The target, a DUF104 domain-containing protein from a Chloroflexota bacterium: MNPNILTTGMRCTLSDGSLVEVRSVLPDHVHVRVRYLDTLDNPEIRNGEEREVPFEELIAEYMGTHAEGLT

The starting binder, a nanobody: EVQLVESGGGLVQPGGSLRLSCAASGFTISNYIMAWFRQAPGKEREFVAESFRSGDIYYGASVVGRFTMSRDDSKNTVYLQMNSLRAEDTAVYYCAAIRLSRGGGASVYWGQGTLVTVSS

Folding the sequences together gives this model.
């Protein structure tokens, strides 16, 4: 995703399918600090863990569609 | 067989409080995103609250500051404490358990709902 549209508190899907919350966009304009909300059972990452990831790893905003549009 | 059973709905006066429960069976809630939704007659279903597997909880703007969601993993149950109730909170409240998949889909289990009526 474009780092210019990323804001703190925004929820996104990563390229590996994980659901994260944006904690901050780093000053280098390359990395984003994220908190994992759901790692889809990835054993290398714990739910609640924070990591810095390249902004390209953020694929799409989580619109709440899974919660709101699930029928 | 998976089941979610909501309870605790009823009639309450404006400004009152009510606590909803959602008991899960057939699965362990710690493995799921747990959520509350509500639907008033003639309106679209509205997001109320969501507890992620990280323990983070998010609220809809219309209820933030008034409602509190919680989990009790030992009882496999989630709760919604509703305070400062308003007529606009009148709805059927649904519990949901959501499992995301790496392929981009989701599976969802829904409860049958519990009616909350806020009226003087």
């Amino acid at each position: 995703m474009n780092p210019n549209i990323l804001t703190t508190g925004m929820r996104c899907t990563l390229s590996d399918g994980s659901l994260v919350e944006v904690r901050s966009v780093l000053p280098d304009h390359v990395h984003v600090r994220v908190r994992y909300l759901d790692t889809l059972d990835n054993p290398e990452i714990r739910n609640g863990e924070e990591r810095e990831v390249p902004f390209e790893e953020l694929i799409a905003e989580y619109m709440g569609t899974h919660a709101e549009g699930l029928t | 067989e998976v089941q979610l059973v909501e309870s605790g709905g009823g009639l309450v006066q404006p400004g009152g409080s009510l606590r909803l429960s959602c008991a899960a069976s057939g699965f362990t809630i710690s493995n799921y995103i747990m959520a509350w939704f509500r639907q008033a007659p003639g309106k679209e279903r509205e997001f109320v609250a969501e507890s992620f597997r990280s323990g983070d909880i998010y609220y809809g703007a219309s209820v933030v500051g008034r409602f509190t969601m919680s989990r009790d993993d030992s009882k496999n149950t989630v709760y919604l404490q509703m305070n400062s109730l308003r007529a606009e909170d009148t709805a059927v409240y649904y519990c949901a358990a959501i499992r995301l998949s790496r392929g981009g889909g989701a599976s969802v289990y829904w409860g049958q709902g519990t009616l909350v009526t806020v009226s003087s």

The site spans target strand residues, including R11, L19, E21, R35, L37 and D38, loop residues such as L40, D41 and Y62, and a helical stretch around A67 and L70. The nanobody meets it mainly through its CDR2 and CDR3 loops. Numbering runs sequentially along each chain, without an antibody scheme.

Every structure and outcome here comes from computation, and none from experiment. Each variant is compared with the working design, the best one so far.

## Histidine at 33

Binder I33, in CDR1, only grazes target D38. What does I to H at position 33 do?

The variant scores level with the working design and is set aside. Histidine rests against D38 and hydrogen-bonds to it, but the added bond brings no evident advantage.

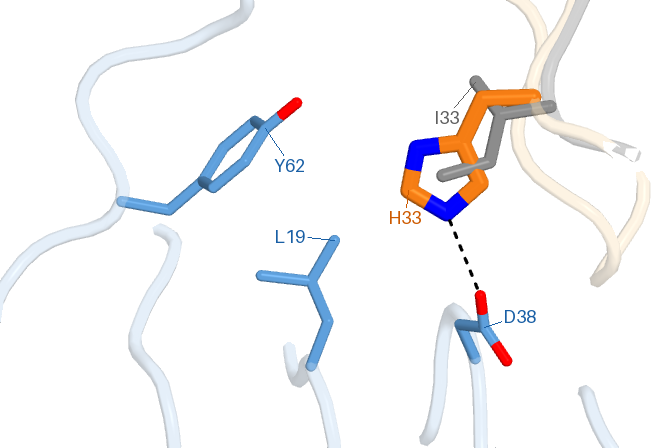
I to H at position 33 near target L19, D38 and Y62, with the old side chain gray, the new one orange and target residues blue. Only one of the repeated predictions is pictured each time, with dashes for its possible hydrogen bonds; the text counts only contacts that most of the models share.

## Asparagine at 54

In CDR2, binder S54 lies against target L37 and N47 and shares a backbone-to-backbone hydrogen bond with L37. How does S to N at position 54 fare?

It scores below the working design. Asparagine also reaches target G48, but the backbone bond disappears and binder D56 stops leaning on target R35. The larger side chain probably pushes the loop off the strand.

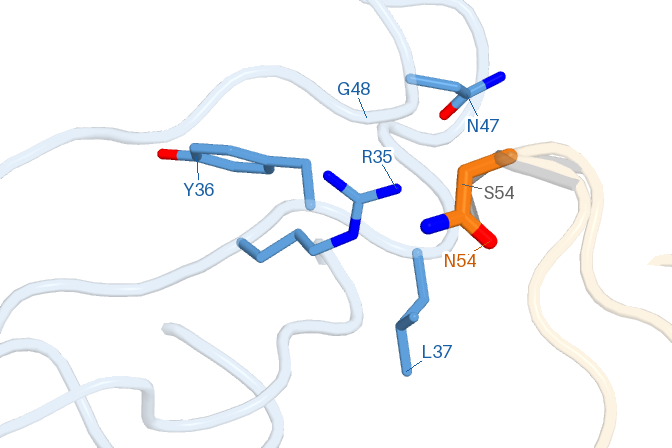
S to N at position 54, with target R35, L37, N47 and G48.

## Lysine at 99

Binder R99, in CDR3, forms a salt bridge with target D41. What follows from R to K at position 99?

The score is essentially unchanged, and arginine stays. Lysine makes the same bridge, suggesting that either positive side chain serves.

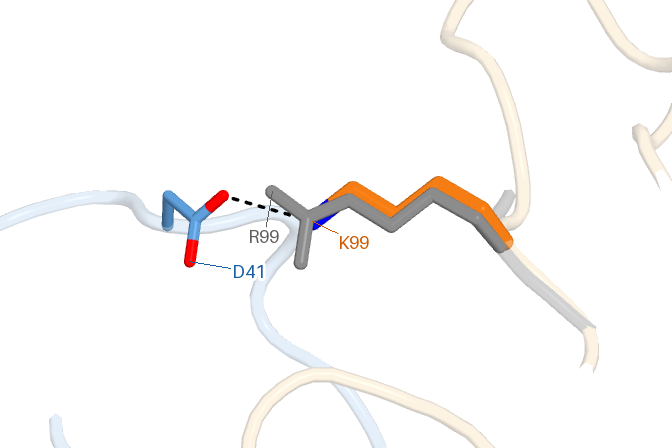
R to K at position 99, with target D41.

## Leucine at 98

Binder I98, also in CDR3, sits against target L70. Does I to L at position 98 make a difference?

The two designs score about alike, so isoleucine stays. Leucine has no lasting contact with the target, while binder L100 picks up target L40. Either the L70 contact is worth little here or the gain offsets it.

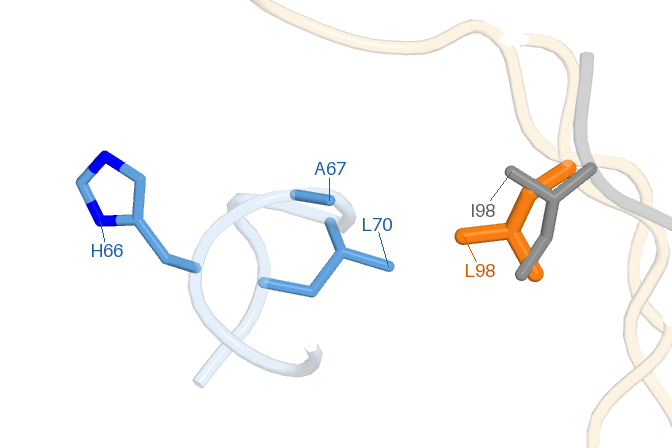
I to L at position 98, with target H66, A67 and L70.

## Lysine at 53

Binder R53, in CDR2, rests on target D38 and forms salt bridges with both D38 and D41. What about R to K at position 53?

This variant scores on a par with the working design and is not kept. Lysine preserves those interactions and also touches target N47. Its positive charge appears to satisfy the acidic pair equally well.

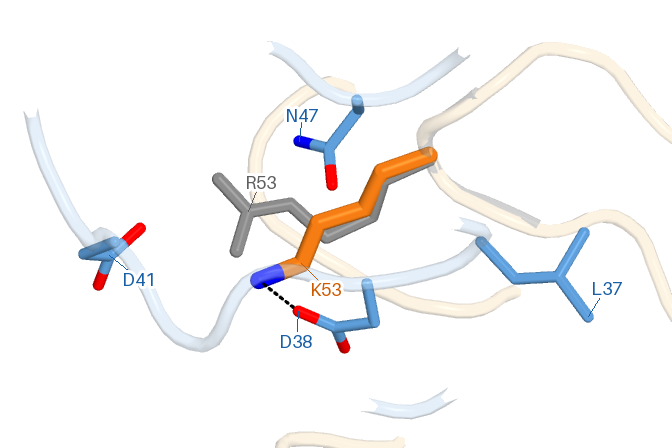
R to K at position 53, with target D38, D41 and N47.

## Tyrosine at 53

The same arginine, paired with target D38 and D41, now gives way to a ring. How does R to Y at position 53 compare?

It scores below the working design. Tyrosine touches D38 and N47 but cannot form salt bridges. Binder S54 trades its backbone bond with target L37 for one with R35, and binder F52 loses target R11 and Y62. The charge may help hold all of CDR2 in place.

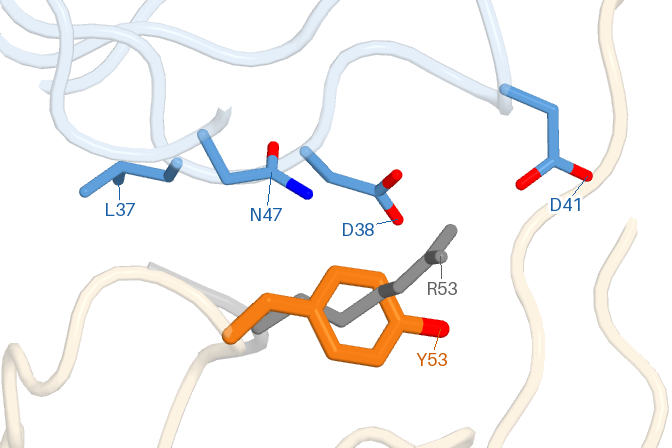
R to Y at position 53, with target L37, D38, D41 and N47.

## Tryptophan at 106

Binder A106, in CDR3, touches target L70. What comes of A to W at position 106?

The score hardly moves, and alanine remains. Tryptophan meets the same L70, so its extra bulk seems to be tolerated without finding anything more to hold.

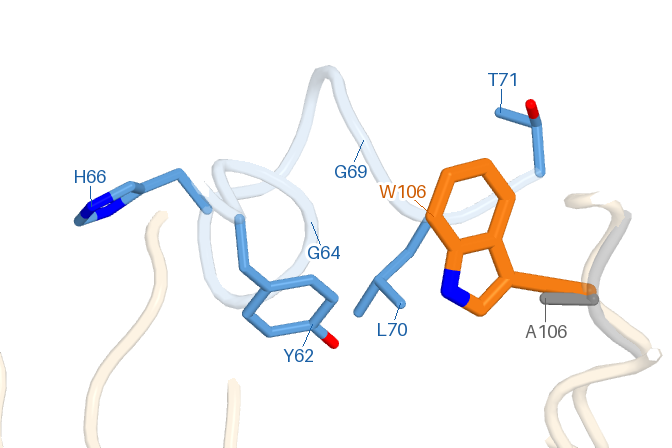
A to W at position 106, with target Y62, H66, L70 and T71.

## Lysine at 98

Binder I98 offers target L70 a purely hydrophobic contact. What happens with I to K at position 98?

The variant scores above the working design and takes its place. Lysine hydrogen-bonds to target Y62 and the backbone of G64. Binder framework residue F47 now meets target T65, and binder E50 settles against Y62. A long side chain with a donor at its tip likely reaches polar partners that neither isoleucine nor leucine can use.

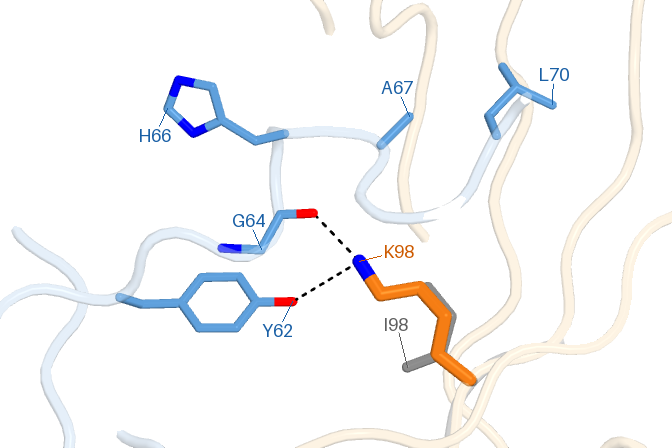
I to K at position 98, with target Y62, G64 and L70.

## Phenylalanine at 100

In the working design, binder L100 of CDR3 contacts target L19, D38 and L40. How does L to F at position 100 turn out?

It scores above the working design and is carried forward alongside K98. The ring lies against target L19 and Y62, leaving D38 and L40, while binder R53 loses a backbone bond with target L37. A broad hydrophobic face plausibly suits the leucine and tyrosine well enough to outweigh those losses.

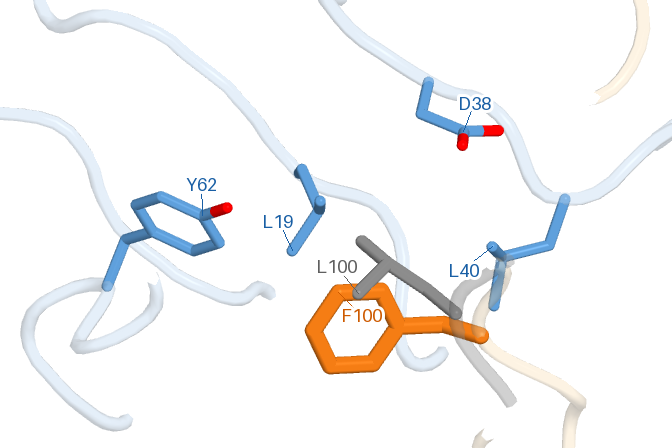
L to F at position 100, with target L19, D38, L40 and Y62.

## Isoleucine at 107

Binder S107, in CDR3, makes no sustained contact with the target. Does S to I at position 107 matter?

The mutation scores below the working design. Isoleucine does not engage the target either, yet binder F37, F47 and E50 lose their packing against target A67, T65 and Y62, respectively. The effect is presumably indirect, perhaps through the shape of CDR3.

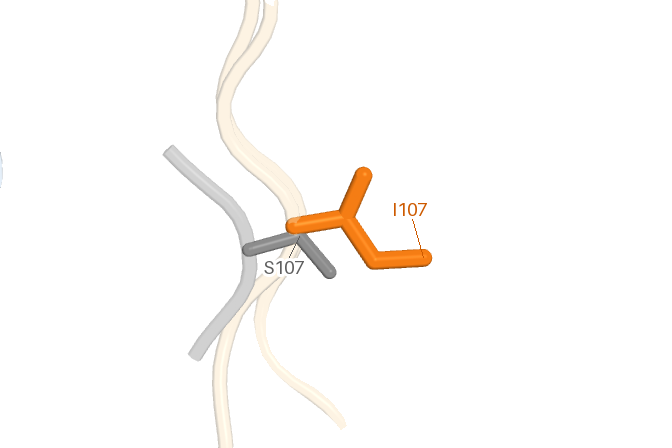
S to I at position 107, with no target residue near enough to draw.

## Lysine at 100

Binder F100 lies against target L19 and Y62. What is the effect of F to K at position 100?

The variant scores below the working design. Lysine touches target L40 instead. Binder K98 gains a salt bridge with target E68, but binder F37 and V108 lose target A67 and L70, and binder D56 nears the like-charged target E21. Giving up the hydrophobic contact with L19, which both leucine and phenylalanine make, is a likely cost.

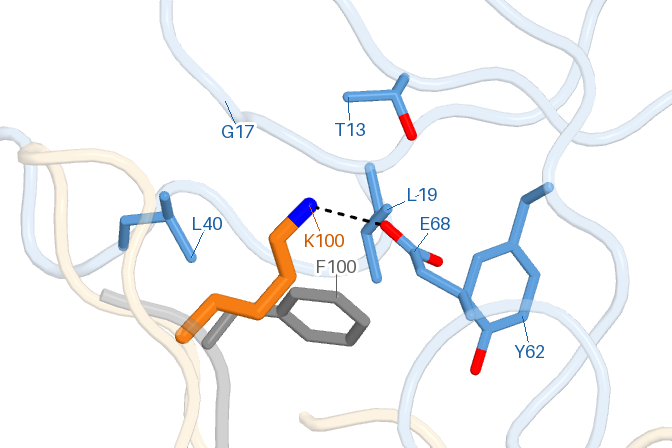
F to K at position 100, with target L19, L40, Y62 and E68.

## Serine at 106

In the current working design, binder A106 has no regular target partner. What does A to S at position 106 change?

Very little: the scores are comparable, and alanine stays. Serine finds no partner either. Together with the tryptophan variant, this suggests a permissive position.

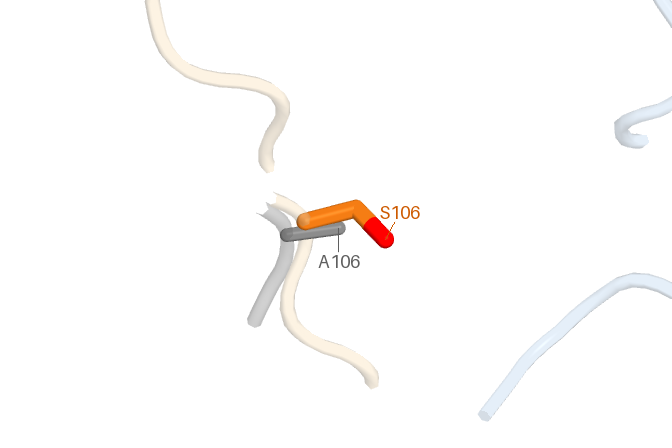
A to S at position 106, with no target residue within drawing range.

## Glutamate at 58

Binder Y58, in CDR2, covers target R11, E21 and L37 and hydrogen-bonds to E21. Where does Y to E at position 58 land?

It scores far below the working design. Glutamate forms a salt bridge with R11, and binder R53 regains its backbone bond with L37, but position 58 loses E21 and L37. Binder F100 also leaves target L19, and binder D56 approaches E21. The new bridge apparently cannot repay the loss of the ring and the crowding of negative charge.

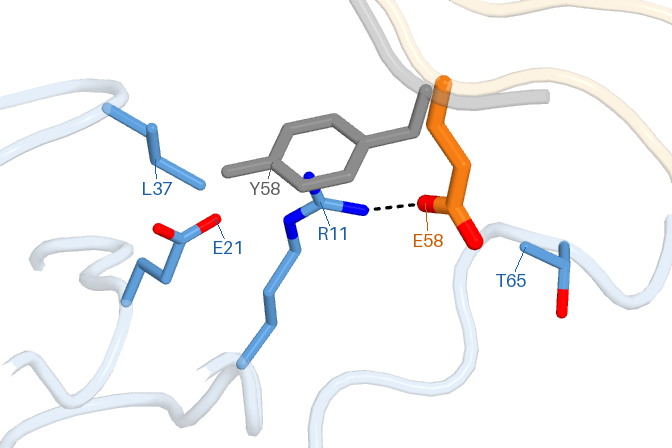
Y to E at position 58, with target R11, E21 and L37.

## Leucine at 54

Binder S54 still touches target L37 and N47, its backbone bonded to that of L37. How does S to L at position 54 do?

The score falls far below that of the working design. Leucine keeps only N47. Binder R53 and D56 no longer nestle against target D38 and R35, although binder F100 and W110 gain target L40 and A67. Both larger replacements break the backbone bond, which points to a lack of room.

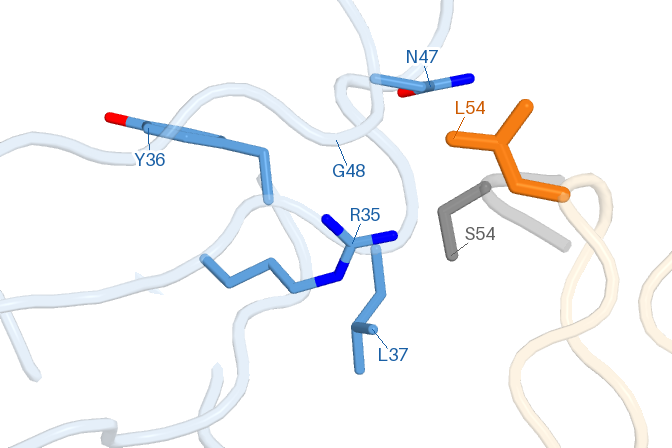
S to L at position 54, with target R35, L37 and N47.

## Lysine at 101

Binder S101, in CDR3, just brushes target L40. What results from S to K at position 101?

The variant scores much the same and is not adopted. Lysine also only skims L40, so its charge seems to go unused.

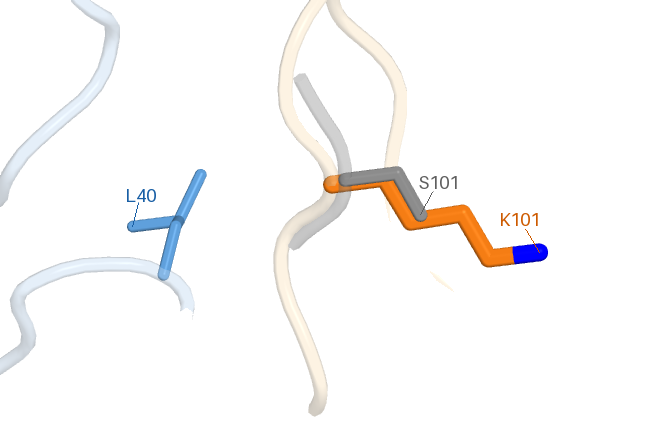
S to K at position 101, with target L40.

## Phenylalanine at 33

Binder I33 now has glancing contact with target L19 and D38. How does I to F at position 33 work out?

It scores far below the working design. The new ring presses against both residues, while binder F100 loses L19. The two phenylalanines may compete for space. Histidine was tolerated here, but it is smaller and was tried before F100 arrived.

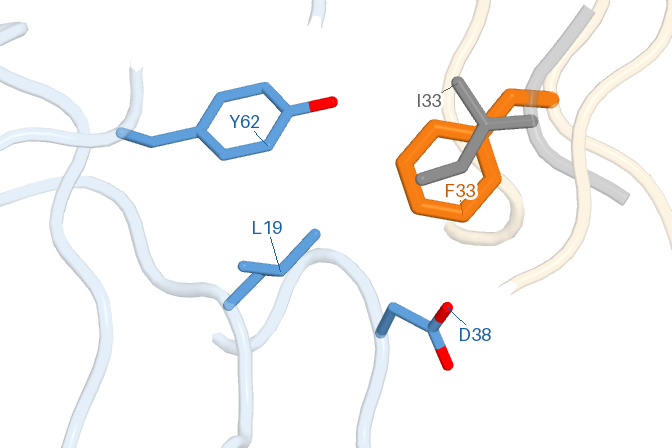
I to F at position 33, with target L19, D38 and Y62.

## Tyrosine at 53, with K98 and F100

Binder R53 still bridges target D38 and D41. What does R to Y at position 53 do in this newer background?

This time the variant scores far below the working design. Tyrosine again touches D38 and N47 without salt bridges. Binder F52 loses target R11, binder S54 loses its backbone bond with target L37, and binder R99 loses its bridge to D41. The repeated decline supports a need for positive charge here.

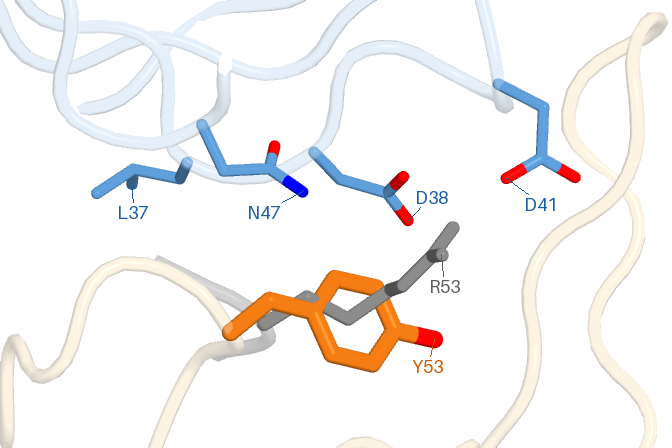
R to Y at position 53, with target L37, D38, D41 and N47.

## Aspartate at 50

Binder E50, in CDR2, forms a salt bridge with target R11 and both touches and hydrogen-bonds to Y62. What does E to D at position 50 bring?

The variant scores above the working design and replaces it. Aspartate keeps all these interactions, while binder R102 gains a hydrogen bond to the backbone of target D16 and binder W110 meets target A67. The shorter acid may let the nanobody seat better, though its own contacts do not explain the gain.

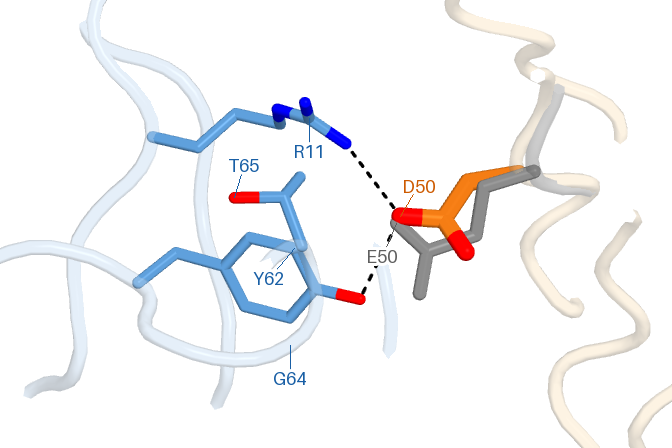
E to D at position 50, with target R11, Y62, G64 and T65.

## The resulting design

The best design overall carries I to K at position 98, L to F at position 100 and E to D at position 50. It scores far above the start, and its interface is predicted with confidence.

Its sequence: EVQLVESGGGLVQPGGSLRLSCAASGFTISNYIMAWFRQAPGKEREFVADSFRSGDIYYGASVVGRFTMSRDDSKNTVYLQMNSLRAEDTAVYYCAAKRFSRGGGASVYWGQGTLVTVSS

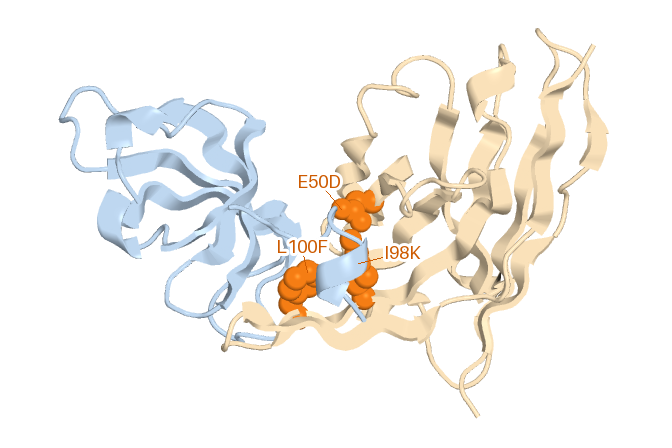
The whole final complex, with the target pale blue, the binder pale orange and the mutated side chains as orange spheres.

## What this target wants

In CDR2, the predictions favor a short acid at binder position 50 for target R11 and Y62, and arginine or lysine at 53 for target D38 and D41. They favor a small serine at 54, which preserves the backbone bond with target L37, and tyrosine at 58 across target R11, E21 and L37.

In CDR3, they favor lysine at 98 for target Y62 and G64, and phenylalanine at 100 against target L19 and Y62. Either arginine or lysine serves at 99 for target D41, while 101 and 106 accept the substitutions tried.

Other binder residues contribute in the model but were never varied. F52 covers target R11, L19, L37 and Y62, D56 pairs with target R35, and R102 bonds to the backbone of target D16 and L40. F37, F47, V108 and W110 together cover target T65, A67 and L70.

The predictions argue against larger side chains at binder position 54, losing the charge at 53, an acid at 58, lysine at 100, isoleucine at 107, and phenylalanine at 33 alongside F100. A new contact that displaces established ones can leave the computed interface worse off.